Scientist: The target is a DUF6504 domain-containing protein from Eubacteriales: MSKLIDKPIKVQVSGTLNASIPNPVAFRYRDSTFAIRVVEEWKDTGEWWNDEAEKIFYRVAAASPPDDDGRAGARLFEIYQDTRTKRWYLYKAYD

The starting nanobody, numbered sequentially rather than by an antibody scheme, is: QVQLQESGGGSVQAGGSLTLSCAASGYTSSIDLMGWFRQAPGKENEGVAAIEVKSGGTTYADSVKGRFTISRDNAKDTVYLRMNSLKPEDTAIYYCASFVDEPDSFELKAYWGQGTQVTVSS

Computed backbone of the complex, before any changes:
């Protein structure tokens, strides 16, 4: 089950994937910073009819969720970068 | 403004143990998170373990839970990664990193160590 979030985050990049796109290795959302690894990436053209920029999406595995009262198995996130603004967003959290 | 010095890497046979350490200096009071990342041959850099400076909360990649322990000595601004039950797939360059959340930045600022090699042979 996934939860749509779509909120801005701060991301640390380390190098590139496939010599073409950023390799995100950590992100901060609210009061938590997550060390992550990229599991999968893809591009989404966005709503071009609304002049939305292309986005690079990443499915990432976090080292661990915030604490023990959290949900079992919620270790995957989708984050994306807007390629025009270079800003990052937390799109979805999976359980 | 933050300098990180790693140590403790080396070669070990599968099932063995190693402890890595990372000493931070400079403006260390601004650090929110310290962690260990690794890059195996042909793989991308990935998070292994992290510790929140203020709360002491720890996080681990699923592949290392139960085998690796991160801890921090607040008096020395040093973090440790104790690695037990090592496997050949743990072979990688291990990097220490510290993260600073700067209020006026859209990026999470990181400071990296130079890396220490860990090699696990079967």
């Amino acid at each position: 089950m996934s939860k749509l979030i779509d909120k801005p985050i701060k991301v640390q990049v380390s190098g590139t994937l496939n010599a073409s796109i950023p390799n995100p290795v950590a992100f901060r959302y609210r009061d938590s910073t997550f060390a992550i690894r990229v599991v999968e990436e893809w591009k989404d053209t966005g709503e071009w009819w609304n002049d939305e920029a292309e986005k690079i999406f990443y499915r990432v595995a976090a080292a661990s969720p915030p604490d023990d009262d959290g949900r079992a198995g919620a270790r995957l996130f989708e984050i994306y970068q807007d390629t025009r603004t270079k800003r990052w967003y937390l799109y979805k959290a999976y359980d | 403004q933050v300098q990180l010095q790693e140590s403790g890497g080396g070669s070990v046979q599968a099932g063995g143990s190693l402890t890595l350490s990372c000493a931070a200096s400079g403006y260390t009071s601004s650090i929110d998170l310290m962690g260990w990342f690794r890059q195996a041959p042909g793989k991308e850099n990935e998070g292994v373990a992290a510790i929140e400076v203020k709360s002491g909360g720890t996080t681990y990649a699923d592949s290392v839970k139960g085998r690796f322990t991160i801890s921090r000595d607040n008096a020395k601004d040093t973090v440790y990664l104790r690695m037990n039950s090592l496997k050949p797939e743990d072979t990688a360059i291990y990097y220490c990193a510290s993260f600073v959340d700067e209020p006026d930045s859209f990026e999470l600022k990181a400071y990296w160590g130079q890396g220490t090699q860990v090699t696990v042979s079967s």

All structures and outcomes here are a model's predictions, plausible but untested by experiment.

The first trial changes the binder's glutamate 52 to aspartate, phenylalanine 99 to leucine and leucine 108 to isoleucine. What happens?

Colleague: Glu52 in CDR2 grazes target Ser32 and Thr33. In CDR3, Phe99 rests on target Gln12 and Ala26, and Leu108 nestles among target Lys10, Val11, Ala26, Phe27 and Arg28. The variant is a poorer predicted binder, with no reliable pose to show why.

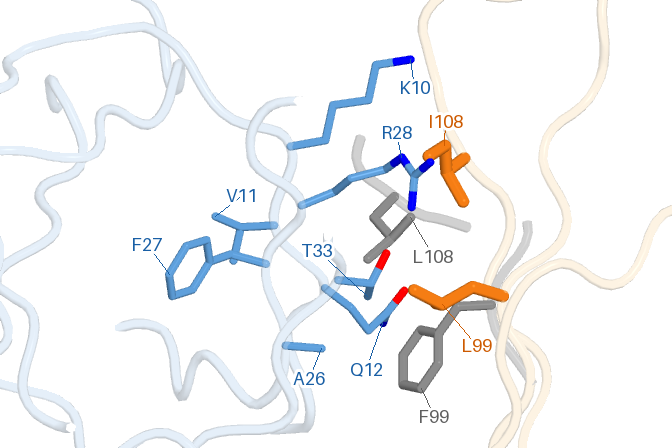
Leucine 108 to isoleucine and phenylalanine 99 to leucine are overlaid on the earlier pose near target Gln12 and Ala26, with old side chains gray, new ones orange and target residues blue. In every panel, a dashed line is a polar contact in that particular model; the text counts only contacts that most of the models share.

Scientist: And leucine 108 to isoleucine alone, against those same target strands?

Colleague: The modelled interaction gets weaker. Isoleucine is just as hydrophobic but branches nearer the backbone, so shape probably matters here.

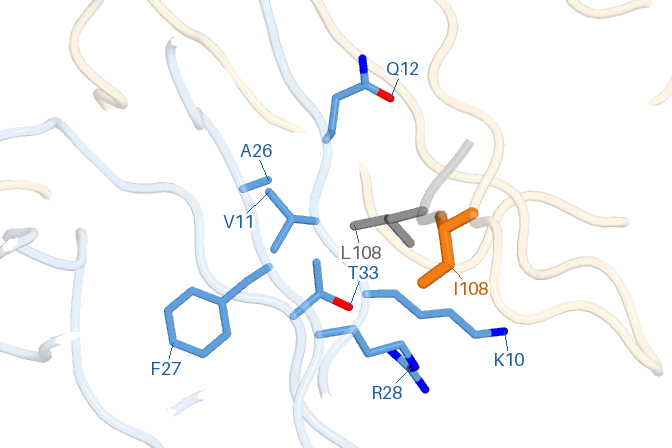
Leucine 108 to isoleucine is overlaid on the earlier pose near target Val11 and Phe27.

Scientist: What about threonine 59 to tyrosine in CDR2?

Colleague: Thr59 lies against target loop residues Ala63 and Ser64. Predicted binding is about the same, so threonine stays. The ring's placement is uncertain.

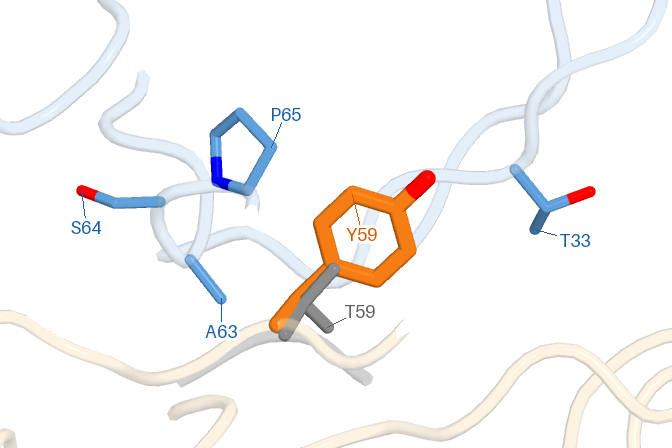
Threonine 59 to tyrosine appears beside target Ala63 and Ser64.

Scientist: Next come aspartate 32 to lysine, leucine 33 to histidine and leucine 108 to glutamine.

Colleague: In CDR1, Asp32 brushes target Arg28 and Leu33 touches target Thr33, while Leu108 sits against the strands. Binding is less likely, by the model. Charge repulsion or lost hydrophobic packing could contribute.

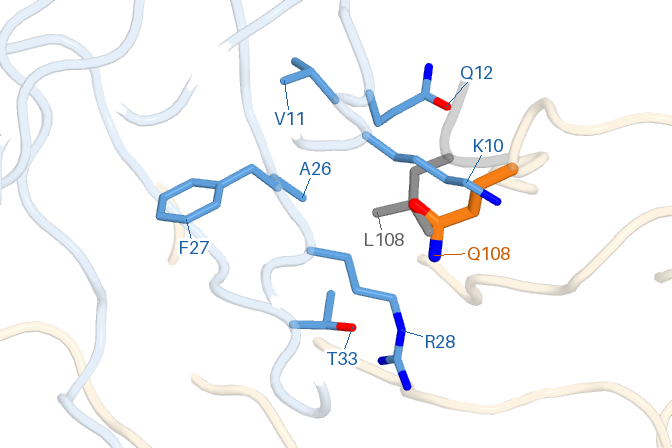
Leucine 108 to glutamine is overlaid on the earlier pose near target Ala26 and Arg28.

Scientist: How about leucine 33 to isoleucine with glycine 57 to asparagine?

Colleague: Leu33 meets target Thr33, whereas Gly57 in CDR2 has no steady partner. This is a poorer predicted binder, and the contacts don't explain it.

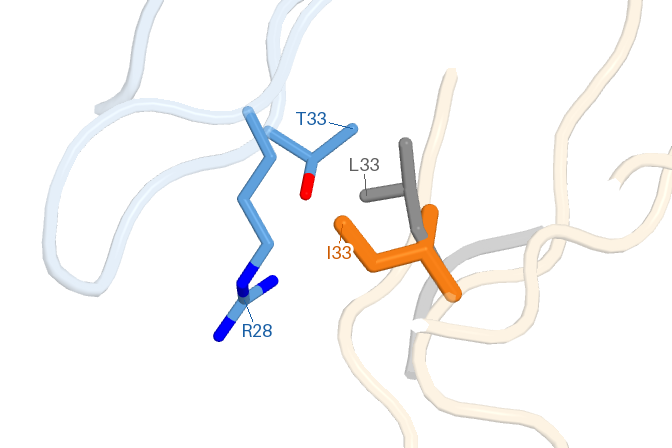
Leucine 33 to isoleucine appears with target Arg28 and Thr33.

Scientist: And leucine 108 to lysine with lysine 109 to arginine?

Colleague: Beside the closely packed Leu108, Lys109 only skims target Gln12. The modelled interaction weakens. A positive charge at 108 may sit badly near target Lys10 and Arg28, though neither replacement is isolated.

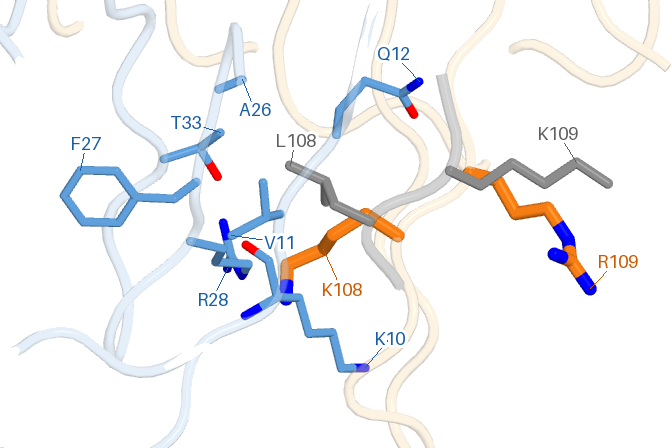
Leucine 108 to lysine and lysine 109 to arginine are overlaid on the earlier pose near target Lys10 and Gln12.

Scientist: What of glutamate 52 to tyrosine with leucine 108 to tyrosine?

Colleague: Glu52 hardly reaches target Ser32 and Thr33, while Leu108 spans the strands. The variant is less likely to bind, by the model. No dependable pose emerges, but either ring might crowd the interface.

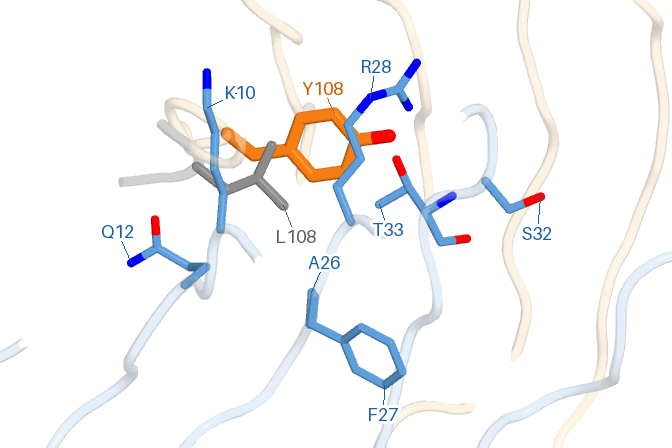
Leucine 108 to tyrosine is overlaid on the earlier pose near target Phe27 and Arg28.

Scientist: What does phenylalanine 106 to glutamate do?

Colleague: Phe106 in CDR3 leans on target Arg87. The modelled interaction is essentially unchanged, and the incumbent stays. Charge attraction might offset lost ring packing, but the geometry is unresolved.

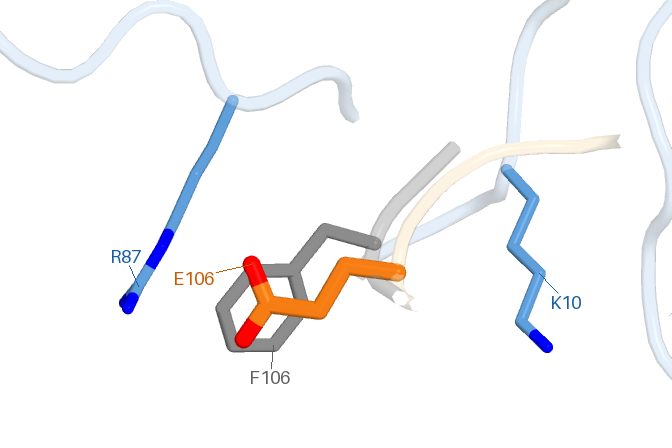
Phenylalanine 106 to glutamate appears with target Lys10 and Arg87.

Scientist: And phenylalanine 99 to isoleucine?

Colleague: That removes the ring lying over target Gln12 and Ala26, and gives a poorer predicted binder. In this background, the smaller side chain may provide too little packing.

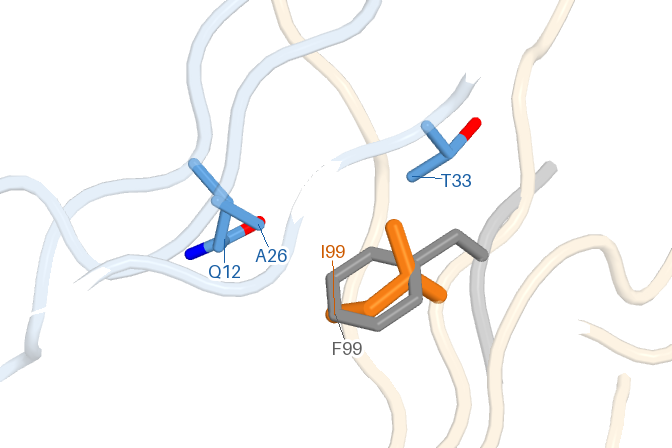
Phenylalanine 99 to isoleucine appears beside target Gln12 and Ala26.

Scientist: Next are aspartate 32 to methionine, leucine 33 to arginine and lysine 109 to glycine.

Colleague: Leu33 touches target Thr33, while Asp32 and Lys109 graze target Arg28 and Gln12, respectively. The modelled interaction gets weaker, so the starting design remains the incumbent. A more positive CDR1 near target Arg28, or a floppier CDR3, could be responsible.

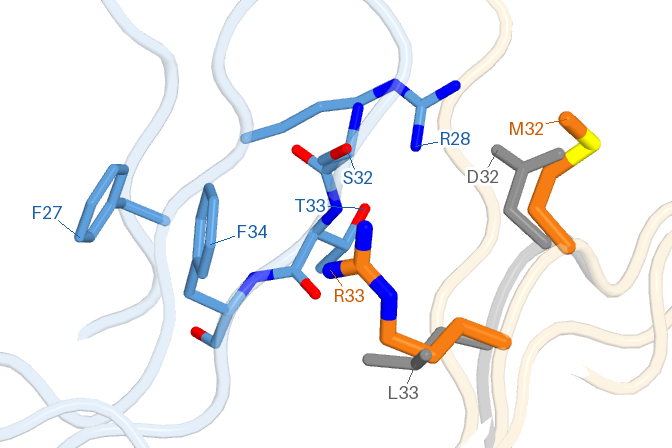
Leucine 33 to arginine and aspartate 32 to methionine are overlaid on the earlier pose near target Arg28 and Thr33.

Scientist: What about leucine 33 to isoleucine, threonine 58 to valine and threonine 59 to isoleucine?

Colleague: Leu33 meets target Thr33, Thr58 has no consistent contact, and Thr59 touches target Ala63 and Ser64. This is a far better predicted binder and becomes the incumbent.

The pose shifts. Ile33 reaches target Thr33, Phe34 and Ala35, Val58 makes a backbone-to-backbone hydrogen bond with target Ser64, and Ile59 covers target Ala35, Ile36, Arg37 and Ala63. Binder Asp32 and Glu44 gain hydrogen bonds to target Thr33 and Thr16, respectively, while some framework packing is lost. Branched hydrophobic side chains plausibly suit this largely nonpolar stretch of strand, but no single replacement can take the credit.

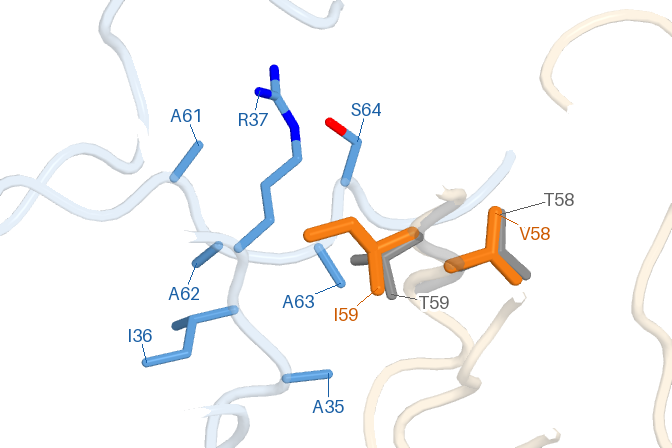
Threonine 59 to isoleucine and threonine 58 to valine appear near target Ile36 and Ser64, with the old binder overlaid on the new pose.

Scientist: From there, what of serine 55 to asparagine, phenylalanine 106 to glycine and leucine 108 to isoleucine?

Colleague: Ser55 in CDR2 skims target Pro65 and Pro66, Phe106 meets target Arg87, and Leu108 now touches target Lys10, Gln12, Ala26, Phe27 and Arg28. Binding is far less likely, by the model. Ile108 already hurt alone, and glycine may also loosen CDR3.

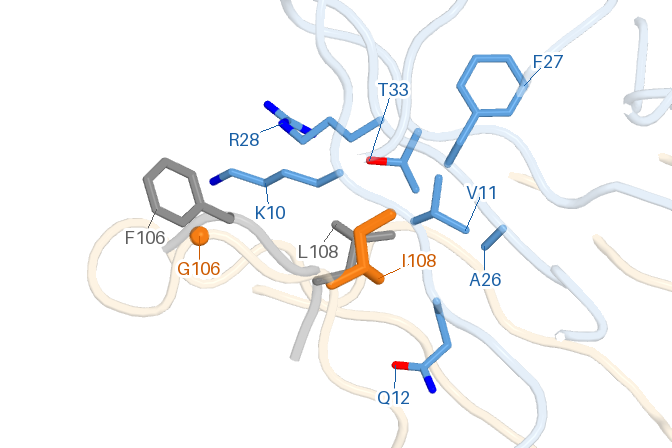
Leucine 108 to isoleucine and phenylalanine 106 to glycine appear with target Lys10 and Arg28.

Scientist: And aspartate 32 to histidine, phenylalanine 99 to glutamine and leucine 108 to arginine?

Colleague: Asp32 now forms a salt bridge with target Arg28 and a hydrogen bond to target Thr33. Phe99 covers target Gln12, Val25 and Ala26, adjoining Leu108's site. The modelled interaction gets much weaker. Removing an acid while adding a positive charge near target Arg28 is a likely cause.

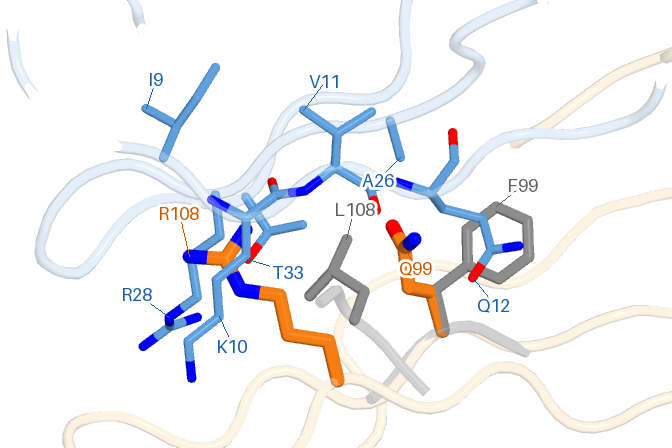
Leucine 108 to arginine and phenylalanine 99 to glutamine are overlaid on the earlier pose near target Gln12 and Arg28.

Scientist: How about aspartate 32 to glutamate with phenylalanine 99 to isoleucine, starting from those same contacts?

Colleague: The result is a better predicted binder, and both replacements carry forward. Glu32 keeps the salt bridge and hydrogen bond, while Ile99 touches only target Gln12. Binder Leu108 regains target Val11 and binder Ala110 regains target Gln12, though binder Glu44 loses its hydrogen bond. Since Ile99 hurt earlier, the longer acid or the shifted pose may accommodate it.

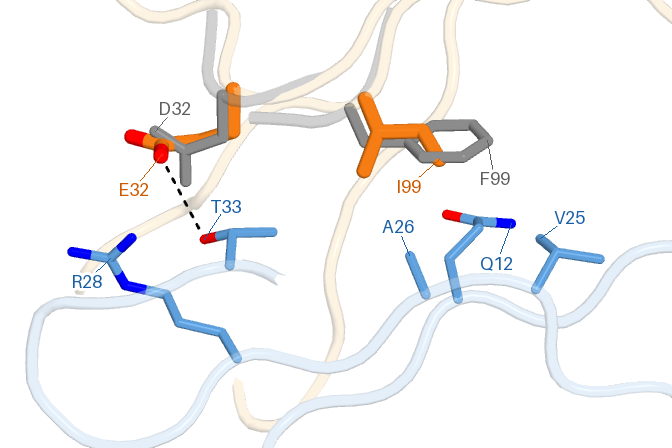
Aspartate 32 to glutamate and phenylalanine 99 to isoleucine appear with target Gln12, Arg28 and Thr33.

Scientist: Next come valine 58 to threonine and leucine 108 to tyrosine.

Colleague: Val58 pairs with the backbone of target Ser64, and Leu108 fills its site on the strands. The variant is a far poorer predicted binder. Thr58 keeps the backbone bond. Tyr108 hydrogen-bonds to target Thr33 and the backbone of target Arg28, but leaves target Ala26 and Phe27, and binder Glu32 loses its salt bridge and hydrogen bond. The bulky ring probably disrupts more than it adds.

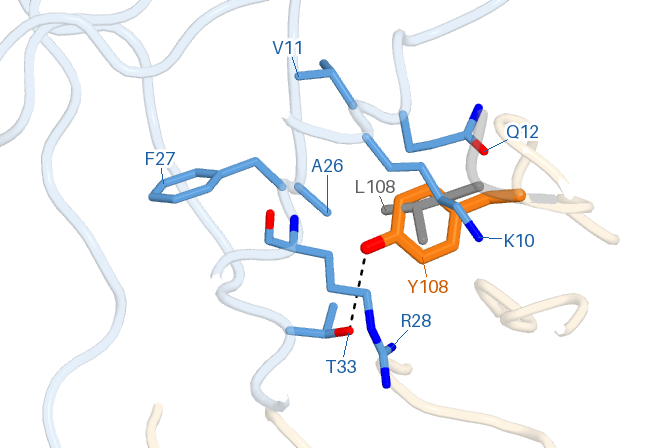
Leucine 108 to tyrosine appears among target Ala26, Phe27, Arg28 and Thr33.

Scientist: And glycine 57 to asparagine alone?

Colleague: Gly57 now brushes the target loop from Ala63 to Pro66. The modelled interaction gets stronger, making this the incumbent. Asn57 rests on target Ala63, Ser64 and Pro65, and binder Val58 gains contact with target Pro66. The shifted pose may have brought this loop within a side chain's reach, unlike in the earlier trial containing Asn57.

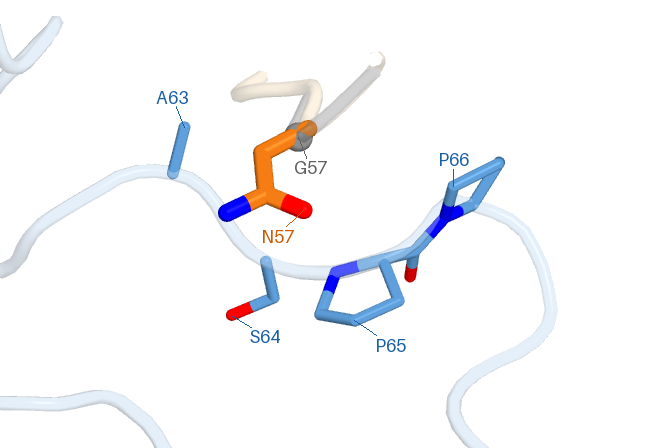
Glycine 57 to asparagine appears beside target Ala63, Ser64, Pro65 and Pro66.

Scientist: What about glutamate 32 to leucine with isoleucine 33 to leucine?

Colleague: Glu32 bonds to target Arg28 and Thr33, and Ile33 touches target Thr33 and Ala35. Binding becomes less likely, by the model. Leu32 still touches both partners but without polar bonds, and Leu33 retains only target Ala35. Packing alone seems a poor substitute, though either replacement could contribute.

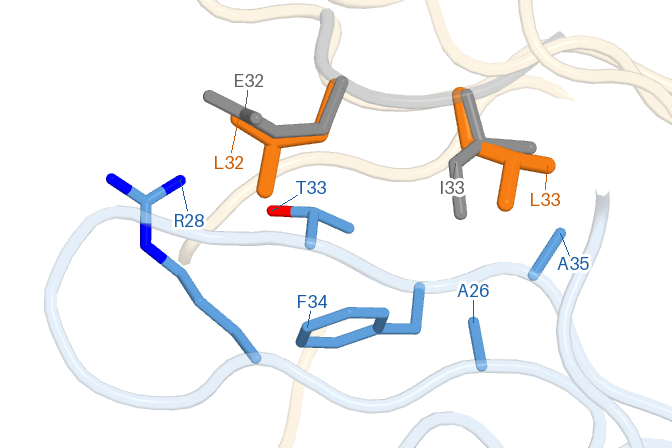
Isoleucine 33 to leucine and glutamate 32 to leucine appear with target Arg28, Thr33 and Ala35.

Scientist: And aspartate 101 to tyrosine?

Colleague: Asp101 in CDR3 forms salt bridges with target Lys10 and Arg28. The modelled interaction becomes far weaker. There is no trustworthy pose, but a neutral ring cannot keep those bridges, which probably explains the loss.

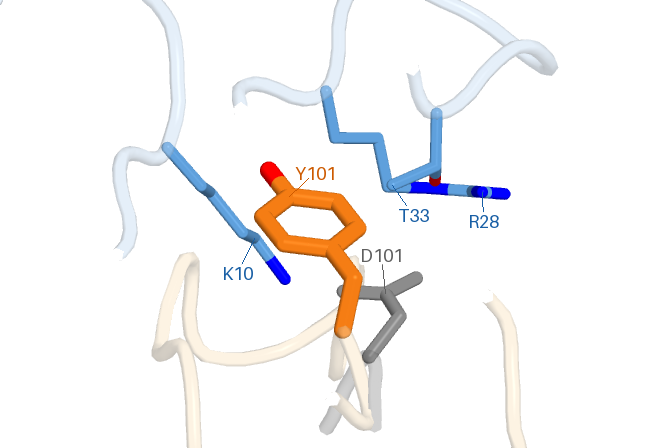
Aspartate 101 to tyrosine is overlaid on the earlier pose near target Lys10 and Arg28.

Scientist: Which design is best overall?

Colleague: The incumbent carrying Glu32, Ile33, Asn57, Val58, Ile59 and Ile99, a far better predicted binder than the start: QVQLQESGGGSVQAGGSLTLSCAASGYTSSIEIMGWFRQAPGKENEGVAAIEVKSGNVIYADSVKGRFTISRDNAKDTVYLRMNSLKPEDTAIYYCASIVDEPDSFELKAYWGQGTQVTVSS

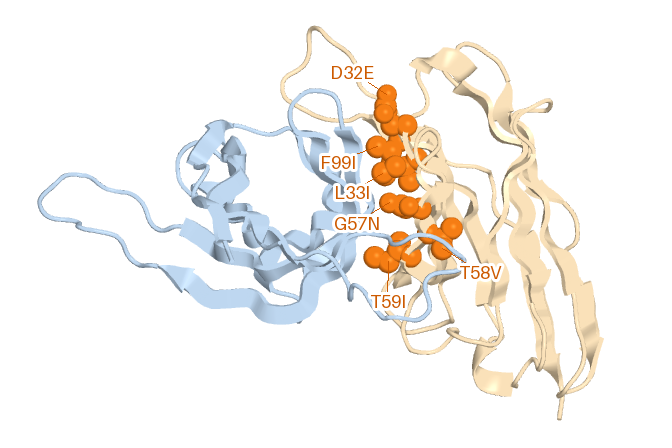
The final complex shows the target in pale blue and the binder in pale orange, with changed side chains as orange spheres.

Scientist: So what does this target want from a binder?

Colleague: The predictions favor acids facing its basic patch: binder Asp101 against target Lys10 and Arg28, and binder Glu32 against target Arg28. They favor leucine at binder 108, where even isoleucine falls short.

Along the target strand from Thr33 to Arg37, they favor isoleucines at binder 33 and 59, which arrive together with Val58. In that pose, binder Asn57 suits the target loop from Ala63 to Pro66. Binder position 99 depends on context, and 106 tolerates glutamate in the starting design.

They argue against removing either acid, against combinations that make CDR1 more positive, and against polar, charged or aromatic replacements at binder 108.